# Tuning an antibody Fv against a DUF4286 family protein

A tryptophan on a β-strand, in a hydrophobic patch where sheet meets helix, marks the site studied here. The target is a DUF4286 family protein from *Porphyromonas gingivalis*, and the binder is an antibody Fv. All structures and effects on binding are computed, not measured, and may be mistaken.

Target sequence: MVLYNITWVTEAAVEETLIDYLRSTFIPSVVSDGSMHSPALHRIEKGAQEEGVSLALHFFADQSTDIDEYWCGPGAKHIATLIGKFGNRVMGFATTMRRIEL

Starting design: VH: DVKLVESGGGLVKLGGSLKLSCAASGFNFKLYLASWVRQTPEKRLELVAVISMSGSKTYYPDTVKGRFTISRDNAQNTLYLQMSSLKSEDTALYYCARESLFHVYSIDYWGQGTTLTVSS VL: DVVMTQTPLSLPVSLGDQASISCRSSQSLLDSYGNNFLHWYLQKPGQSPKLLIYKVSILASGVPDRFSGSGSGTDFTLKISRVEAEDLGVYFCSQSQDYPYTFGGGTKLEIK

The prefixes H: and L: mark the binder's heavy and light chains, and unprefixed residues belong to the target. Numbering is sequential along each chain, following no antibody scheme. Each variant is made from the running best, initially the starting design.

## 1. H:Tyr105Phe

H:Tyr105Phe leaves predicted binding about the same. In CDR-H3, the tyrosine hydrogen-bonds to the backbone of Trp71 and rests against Trp71 and Ala76. Phenylalanine lacks the hydroxyl, loses that bond and lies against Cys72 and Ala76, while H:Leu31 loses contact with Thr96. The hydrogen bond appears dispensable while a ring still covers this helical surface. The running best keeps tyrosine.

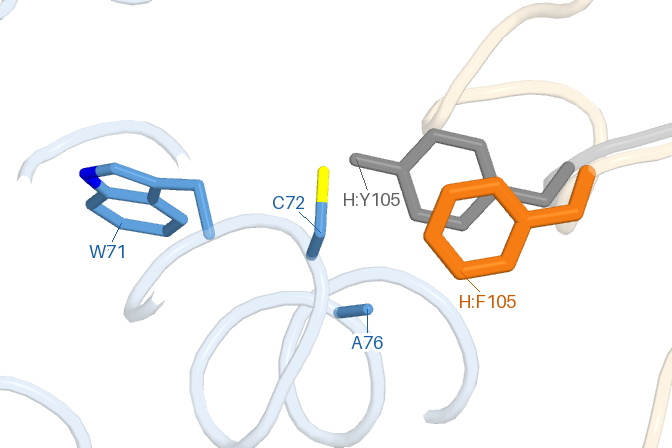
H:Tyr105Phe beside Trp71, Cys72 and Ala76, with the old side chain gray, the new one orange and target residues blue. Only one of the repeated predictions is pictured each time, with dashes for its possible hydrogen bonds; the description keeps to bonds found in a majority of the models.

## 2. L:Leu59Arg

With L:Leu59Arg, predicted binding is essentially unchanged. This CDR-L2 residue hydrogen-bonds to Asn88 through its own backbone, and arginine does likewise, which probably explains why such a different side chain is tolerated. L:Asn35 loses its bond to the Thr81 backbone at no evident cost. Leucine stays.

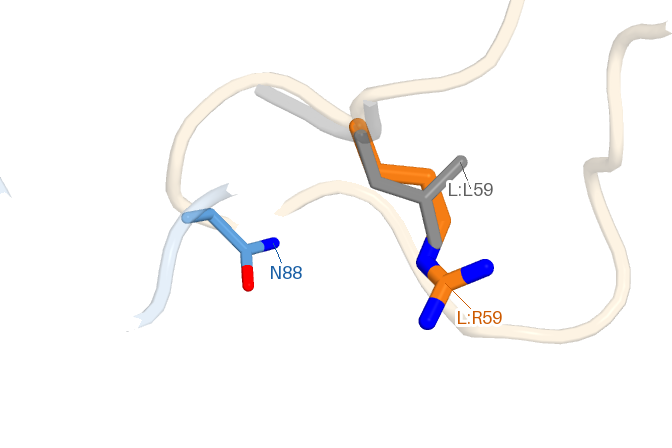
L:Leu59Arg with target residue Asn88.

## 3. L:Tyr33Asp

The L:Tyr33Asp variant is neither a better nor a poorer predicted binder. The CDR-L1 tyrosine lies against Lys77 and His78, whereas aspartate only grazes Lys77 and forms no salt bridge. L:Asn35 loses its bonds to the backbones of Lys77 and Thr81, and the H:Met53 backbone gains one to Asp68. Either the lost contacts matter little or the changes offset one another. The mutation is not kept.

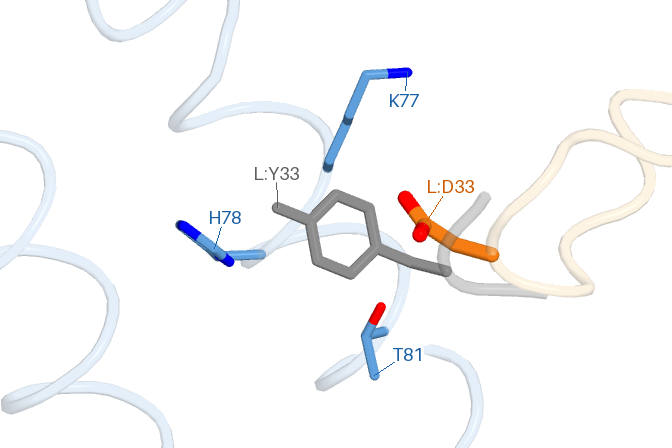
L:Tyr33Asp with Lys77, His78 and Thr81 of the target.

## 4. L:Asn35Pro

L:Asn35Pro is predicted to diminish binding sharply. The CDR-L1 asparagine touches Ala80 and hydrogen-bonds to the Thr81 side chain and to the backbones of Lys77 and Thr81. Proline makes no lasting contact, and L:Tyr33 also parts from Lys77 and His78. Proline cannot donate hydrogen bonds and restricts the backbone, so it plausibly spoils the loop's fit against the helix. Asparagine is retained.

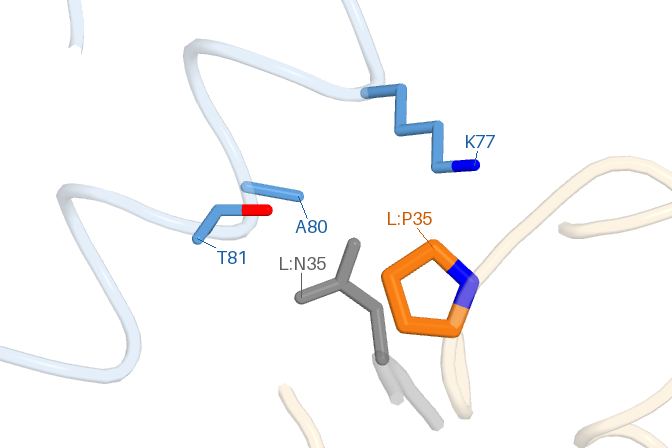
L:Asn35Pro shown with Lys77, Ala80 and Thr81.

## 5. L:Asn35Gln

L:Asn35Gln gives a much poorer predicted binder. Glutamine contacts Ala80 and Thr81 and still hydrogen-bonds to the latter, but the bonds to the target backbone disappear. Elsewhere, packing is lost between H:Lys57 and Glu69, H:Val104 and Ile83, and L:Ile58 and Asn88.

Variant 3 loses the same backbone bonds without penalty, so they alone are an unlikely explanation. More probably, the extra methylene fits badly and disturbs the wider interface. Asparagine again stays.

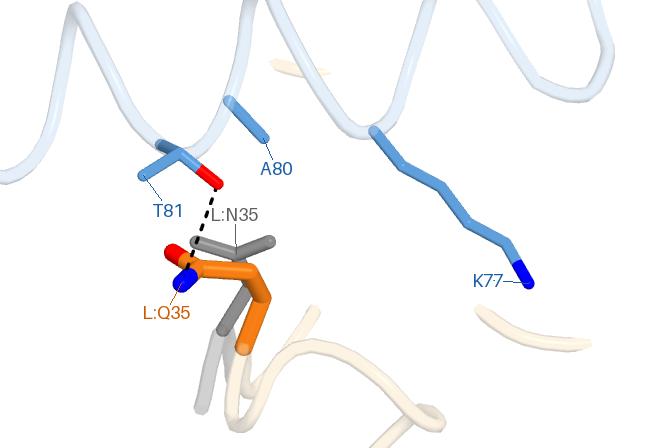
L:Asn35Gln with target residues Lys77, Ala80 and Thr81.

## 6. H:Phe102Leu

The mutation H:Phe102Leu is predicted to diminish binding greatly. From CDR-H3, phenylalanine reaches Ile6, Trp8, Gly92, Phe93 and Ala94 on the strands, and Ile79 on a helix. Leucine keeps part of this packing but misses Ile6 and Ala94, and a new bond from the H:Met53 backbone to Asp68 does not compensate. Hydrophobicity alone seems insufficient, as a broad, flat ring fills this patch more completely. Phenylalanine remains.

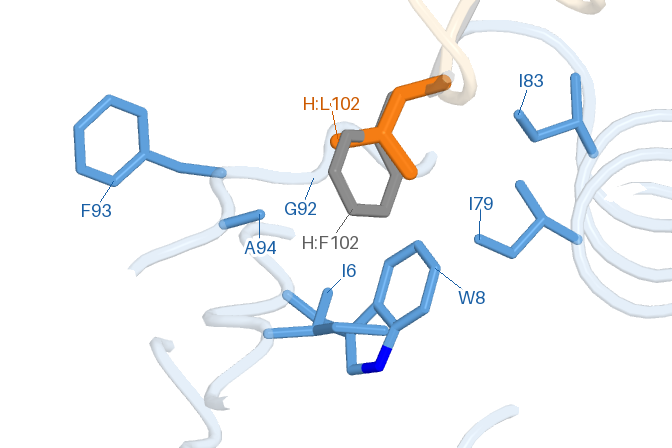
H:Phe102Leu among Ile6, Trp8, Ile79, Ile83, Gly92, Phe93 and Ala94.

## 7. H:Tyr32Phe

Predicted binding holds steady with H:Tyr32Phe. Neither ring at this CDR-H1 position makes a persistent target contact, so removing the hydroxyl sacrifices no direct interaction. H:Lys57 loses its packing and salt bridge with Glu69, which suggests that this charge pair contributes little. The running best is unchanged.

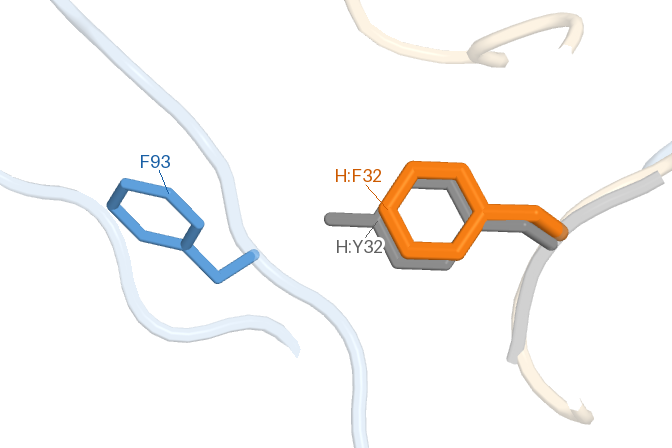
H:Tyr32Phe with target residue Phe93.

## 8. L:Phe37Trp

L:Phe37Trp is predicted to boost binding. Phenylalanine at this CDR-L1 position touches only Ala80, while the larger indole extends across Ala76, Lys77 and Ala80. Alanines leave room for a ring to approach a helix closely, and covering more of that surface is the likely benefit.

Elsewhere, the H:Met53 backbone gains a bond to Asp68. The bonds from H:Ser56 to Asp68 and from L:Asn35 to the Thr81 backbone are lost, as is the packing of H:Lys57 against Glu69. This variant becomes the running best.

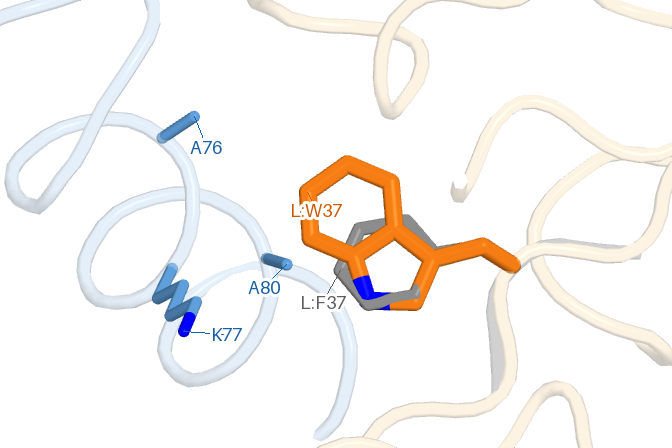
L:Phe37Trp beside Ala76, Lys77 and Ala80.

## 9. H:Tyr105Val

Adding H:Tyr105Val makes a far poorer predicted binder. In the running best, this tyrosine covers Trp71, Cys72 and Ala76 and bonds to the Trp71 backbone. The valine variant cannot be placed reliably on the target, so its contacts are unknown. Since phenylalanine is tolerated in variant 1, the likely requirement is a ring, whose reach a short, branched side chain cannot match. Tyrosine is kept.

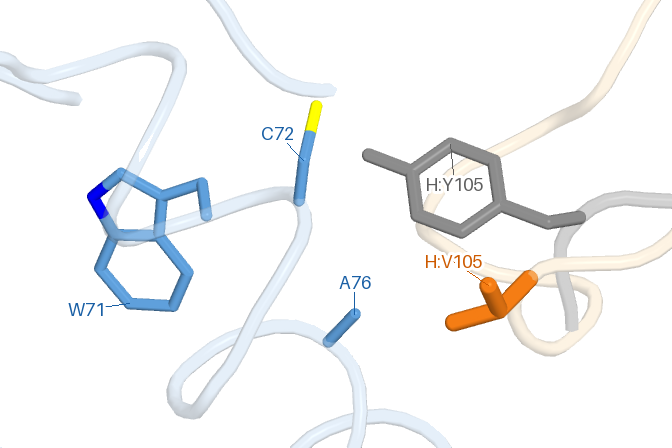
H:Tyr105Val with Trp71, Cys72 and Ala76 of the target.

## 10. H:Leu31Trp

H:Leu31Trp is predicted to diminish binding severely. The CDR-H1 leucine sits along a strand, against Ala94, Thr95 and Thr96. With tryptophan, no trustworthy arrangement of the complex emerges. The indole may be too bulky to lie against this strand, though there are no new contacts to confirm it. Leucine stays.

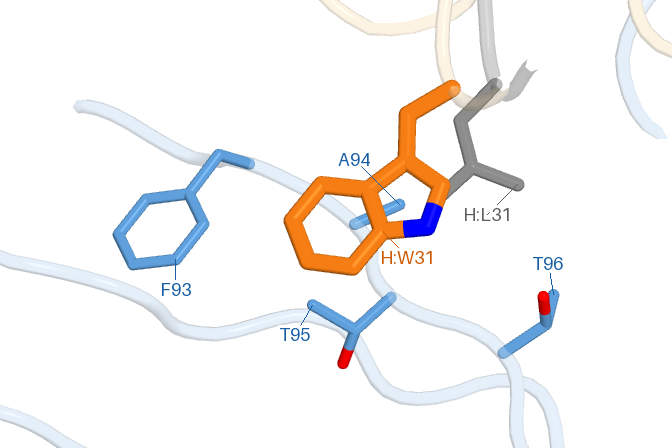
H:Leu31Trp, laid onto the earlier design's pose, with Phe93, Ala94, Thr95 and Thr96.

## 11. L:Gln97Leu

L:Gln97Leu yields a better predicted binder. Neither glutamine nor leucine at this CDR-L3 position touches the target consistently, and the only contact change is the return of the bond from H:Ser56 to Asp68, on the other binder chain. An indirect effect on loop packing is possible, but the contacts do not establish a cause. The mutation joins L:Phe37Trp in the running best.

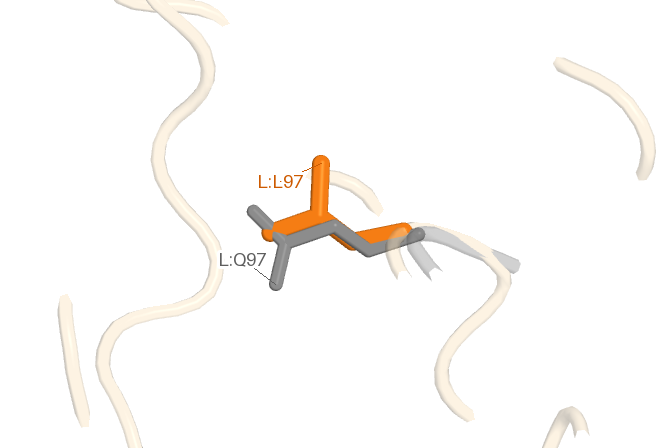
L:Gln97Leu, with no target residue near enough to be drawn.

## 12. H:Leu101Ile

The H:Leu101Ile variant is a poorer predicted binder. Leucine in CDR-H3 nestles against Trp71, Ala76 and Ile79, whereas isoleucine misses Ala76. H:Val104 also loses Ile83, although H:Tyr105 gains a bond to the Cys72 backbone. The two side chains are isomers, so shape is the probable cause: branching nearer the backbone seems to suit this helical surface less well. Leucine is retained.

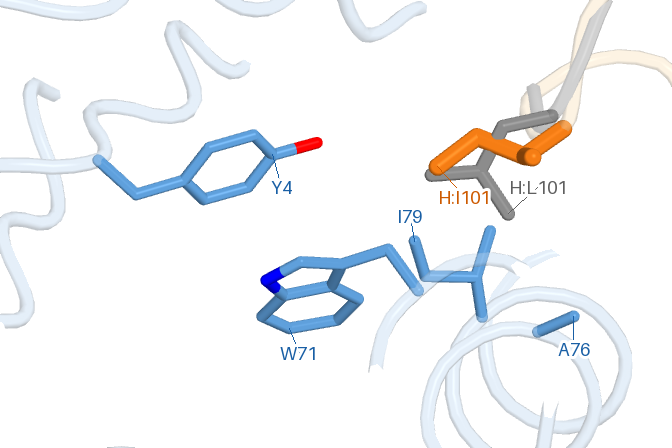
H:Leu101Ile with Tyr4, Trp71, Ala76 and Ile79.

## 13. H:Val104Leu

H:Val104Leu has no clear effect on predicted binding. Both side chains reach from CDR-H3 to Ala80 and Ile83, although L:Lys55 loses contact with Ala80 in the variant. There appears to be room for either aliphatic residue, but the larger one finds no new partner. The running best keeps valine.

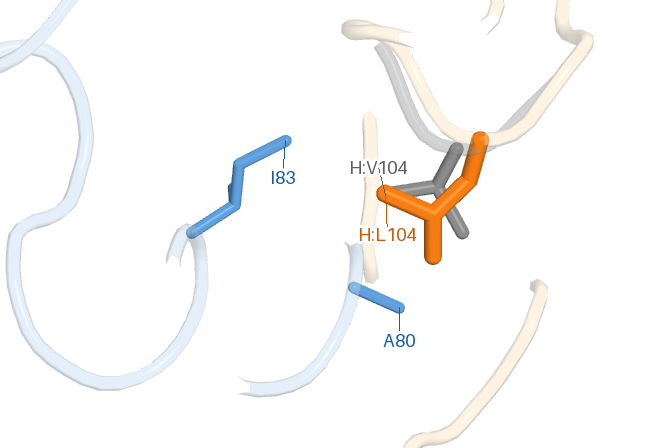
H:Val104Leu beside Ala80 and Ile83.

## 14. H:Gly55Ser

With H:Gly55Ser, the design is predicted to bind about as well as before. Glycine in CDR-H2 only brushes Asp68, and serine does no more, its hydroxyl adding no bond to the target. H:Tyr105 loses contact with Cys72 without apparent consequence. The mutation is not carried forward.

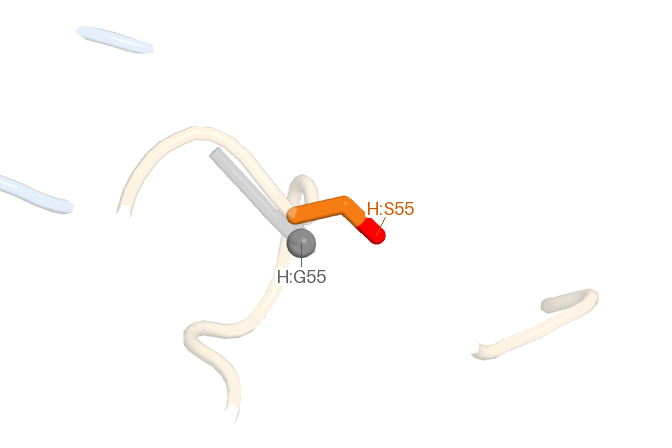
H:Gly55Ser, with no target residue close enough to appear.

## 15. H:Leu33Phe

A much poorer predicted binder results from H:Leu33Phe. The CDR-H1 leucine rests against Cys72, but the variant's position on the target is too uncertain for contacts to be assigned. A rigid, larger ring may crowd the helix or neighbouring binder loops, though this remains conjecture. Leucine stays.

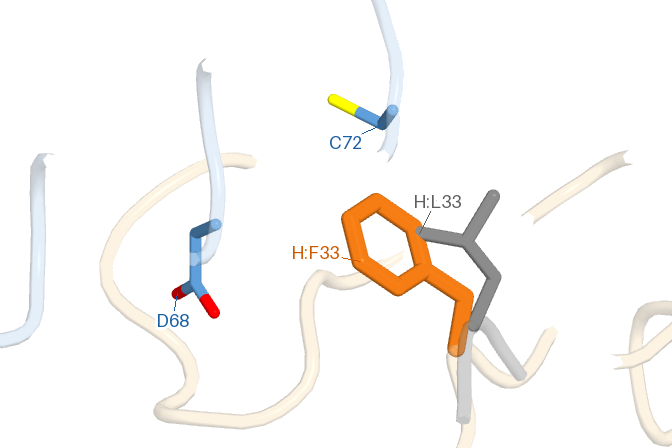
H:Leu33Phe with target residues Asp68 and Cys72.

## 16. L:Tyr54Ala

L:Tyr54Ala is predicted to diminish binding drastically. This framework tyrosine only skims Ile83 and Asn88, and the alanine variant yields no dependable model of the complex. Such light contacts do not explain so large a loss. The ring may instead support the surrounding binding loops, which a methyl group could not do. Tyrosine is kept.

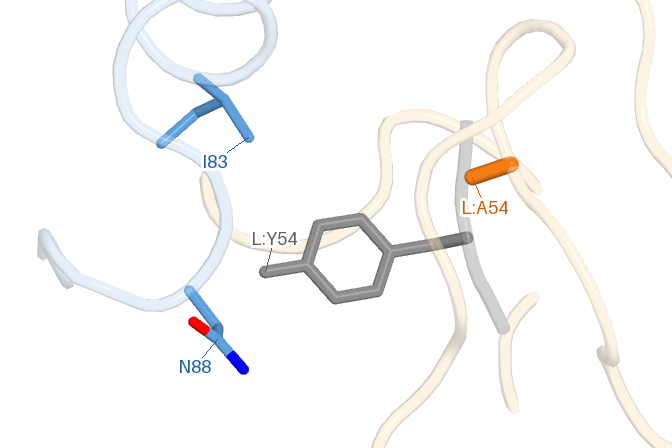
L:Tyr54Ala with Ile83 and Asn88 of the target.

## The final design

The best design overall is L:Phe37Trp/L:Gln97Leu, a better predicted binder than the start, with a confidently modelled interface.

Final design: VH: DVKLVESGGGLVKLGGSLKLSCAASGFNFKLYLASWVRQTPEKRLELVAVISMSGSKTYYPDTVKGRFTISRDNAQNTLYLQMSSLKSEDTALYYCARESLFHVYSIDYWGQGTTLTVSS VL: DVVMTQTPLSLPVSLGDQASISCRSSQSLLDSYGNNWLHWYLQKPGQSPKLLIYKVSILASGVPDRFSGSGSGTDFTLKISRVEAEDLGVYFCSQSLDYPYTFGGGTKLEIK

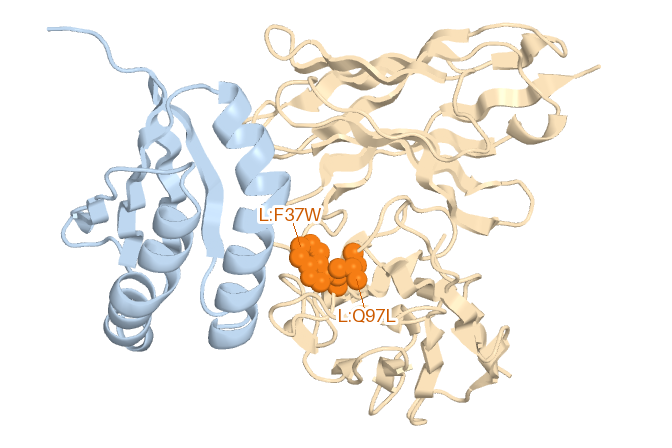
The final complex, with the target pale blue, the binder pale orange and the side chains of L:Phe37Trp/L:Gln97Leu as orange spheres.

## What this target wants from a binder

The predictions favor a closely fitted hydrophobic centre supplied by CDR-H3. H:Phe102 places a ring in the patch around Trp8, H:Leu101 meets the helical surface, and tyrosine or phenylalanine at H:105 covers the area around Ala76. Valine or leucine serves at H:104. From the light chain, they favor a broad indole at L:37 across Ala76, Lys77 and Ala80, and a compact asparagine at L:35 beside Thr81. They also favor L:Leu97 and L:Tyr54, despite little or no direct contact.

Around this centre, CDR-H2 offers serine and backbone hydrogen bonds to Asp68, though no variant mutates those donors. H:32, H:55, L:33 and L:59 tolerate the mutations tried without gaining from them.

The predictions argue against swapping H:Leu31 or H:Leu33 for bulky aromatics, introducing β-branching at H:101, putting proline or glutamine at L:35, and removing the rings at H:102, H:105 or L:54.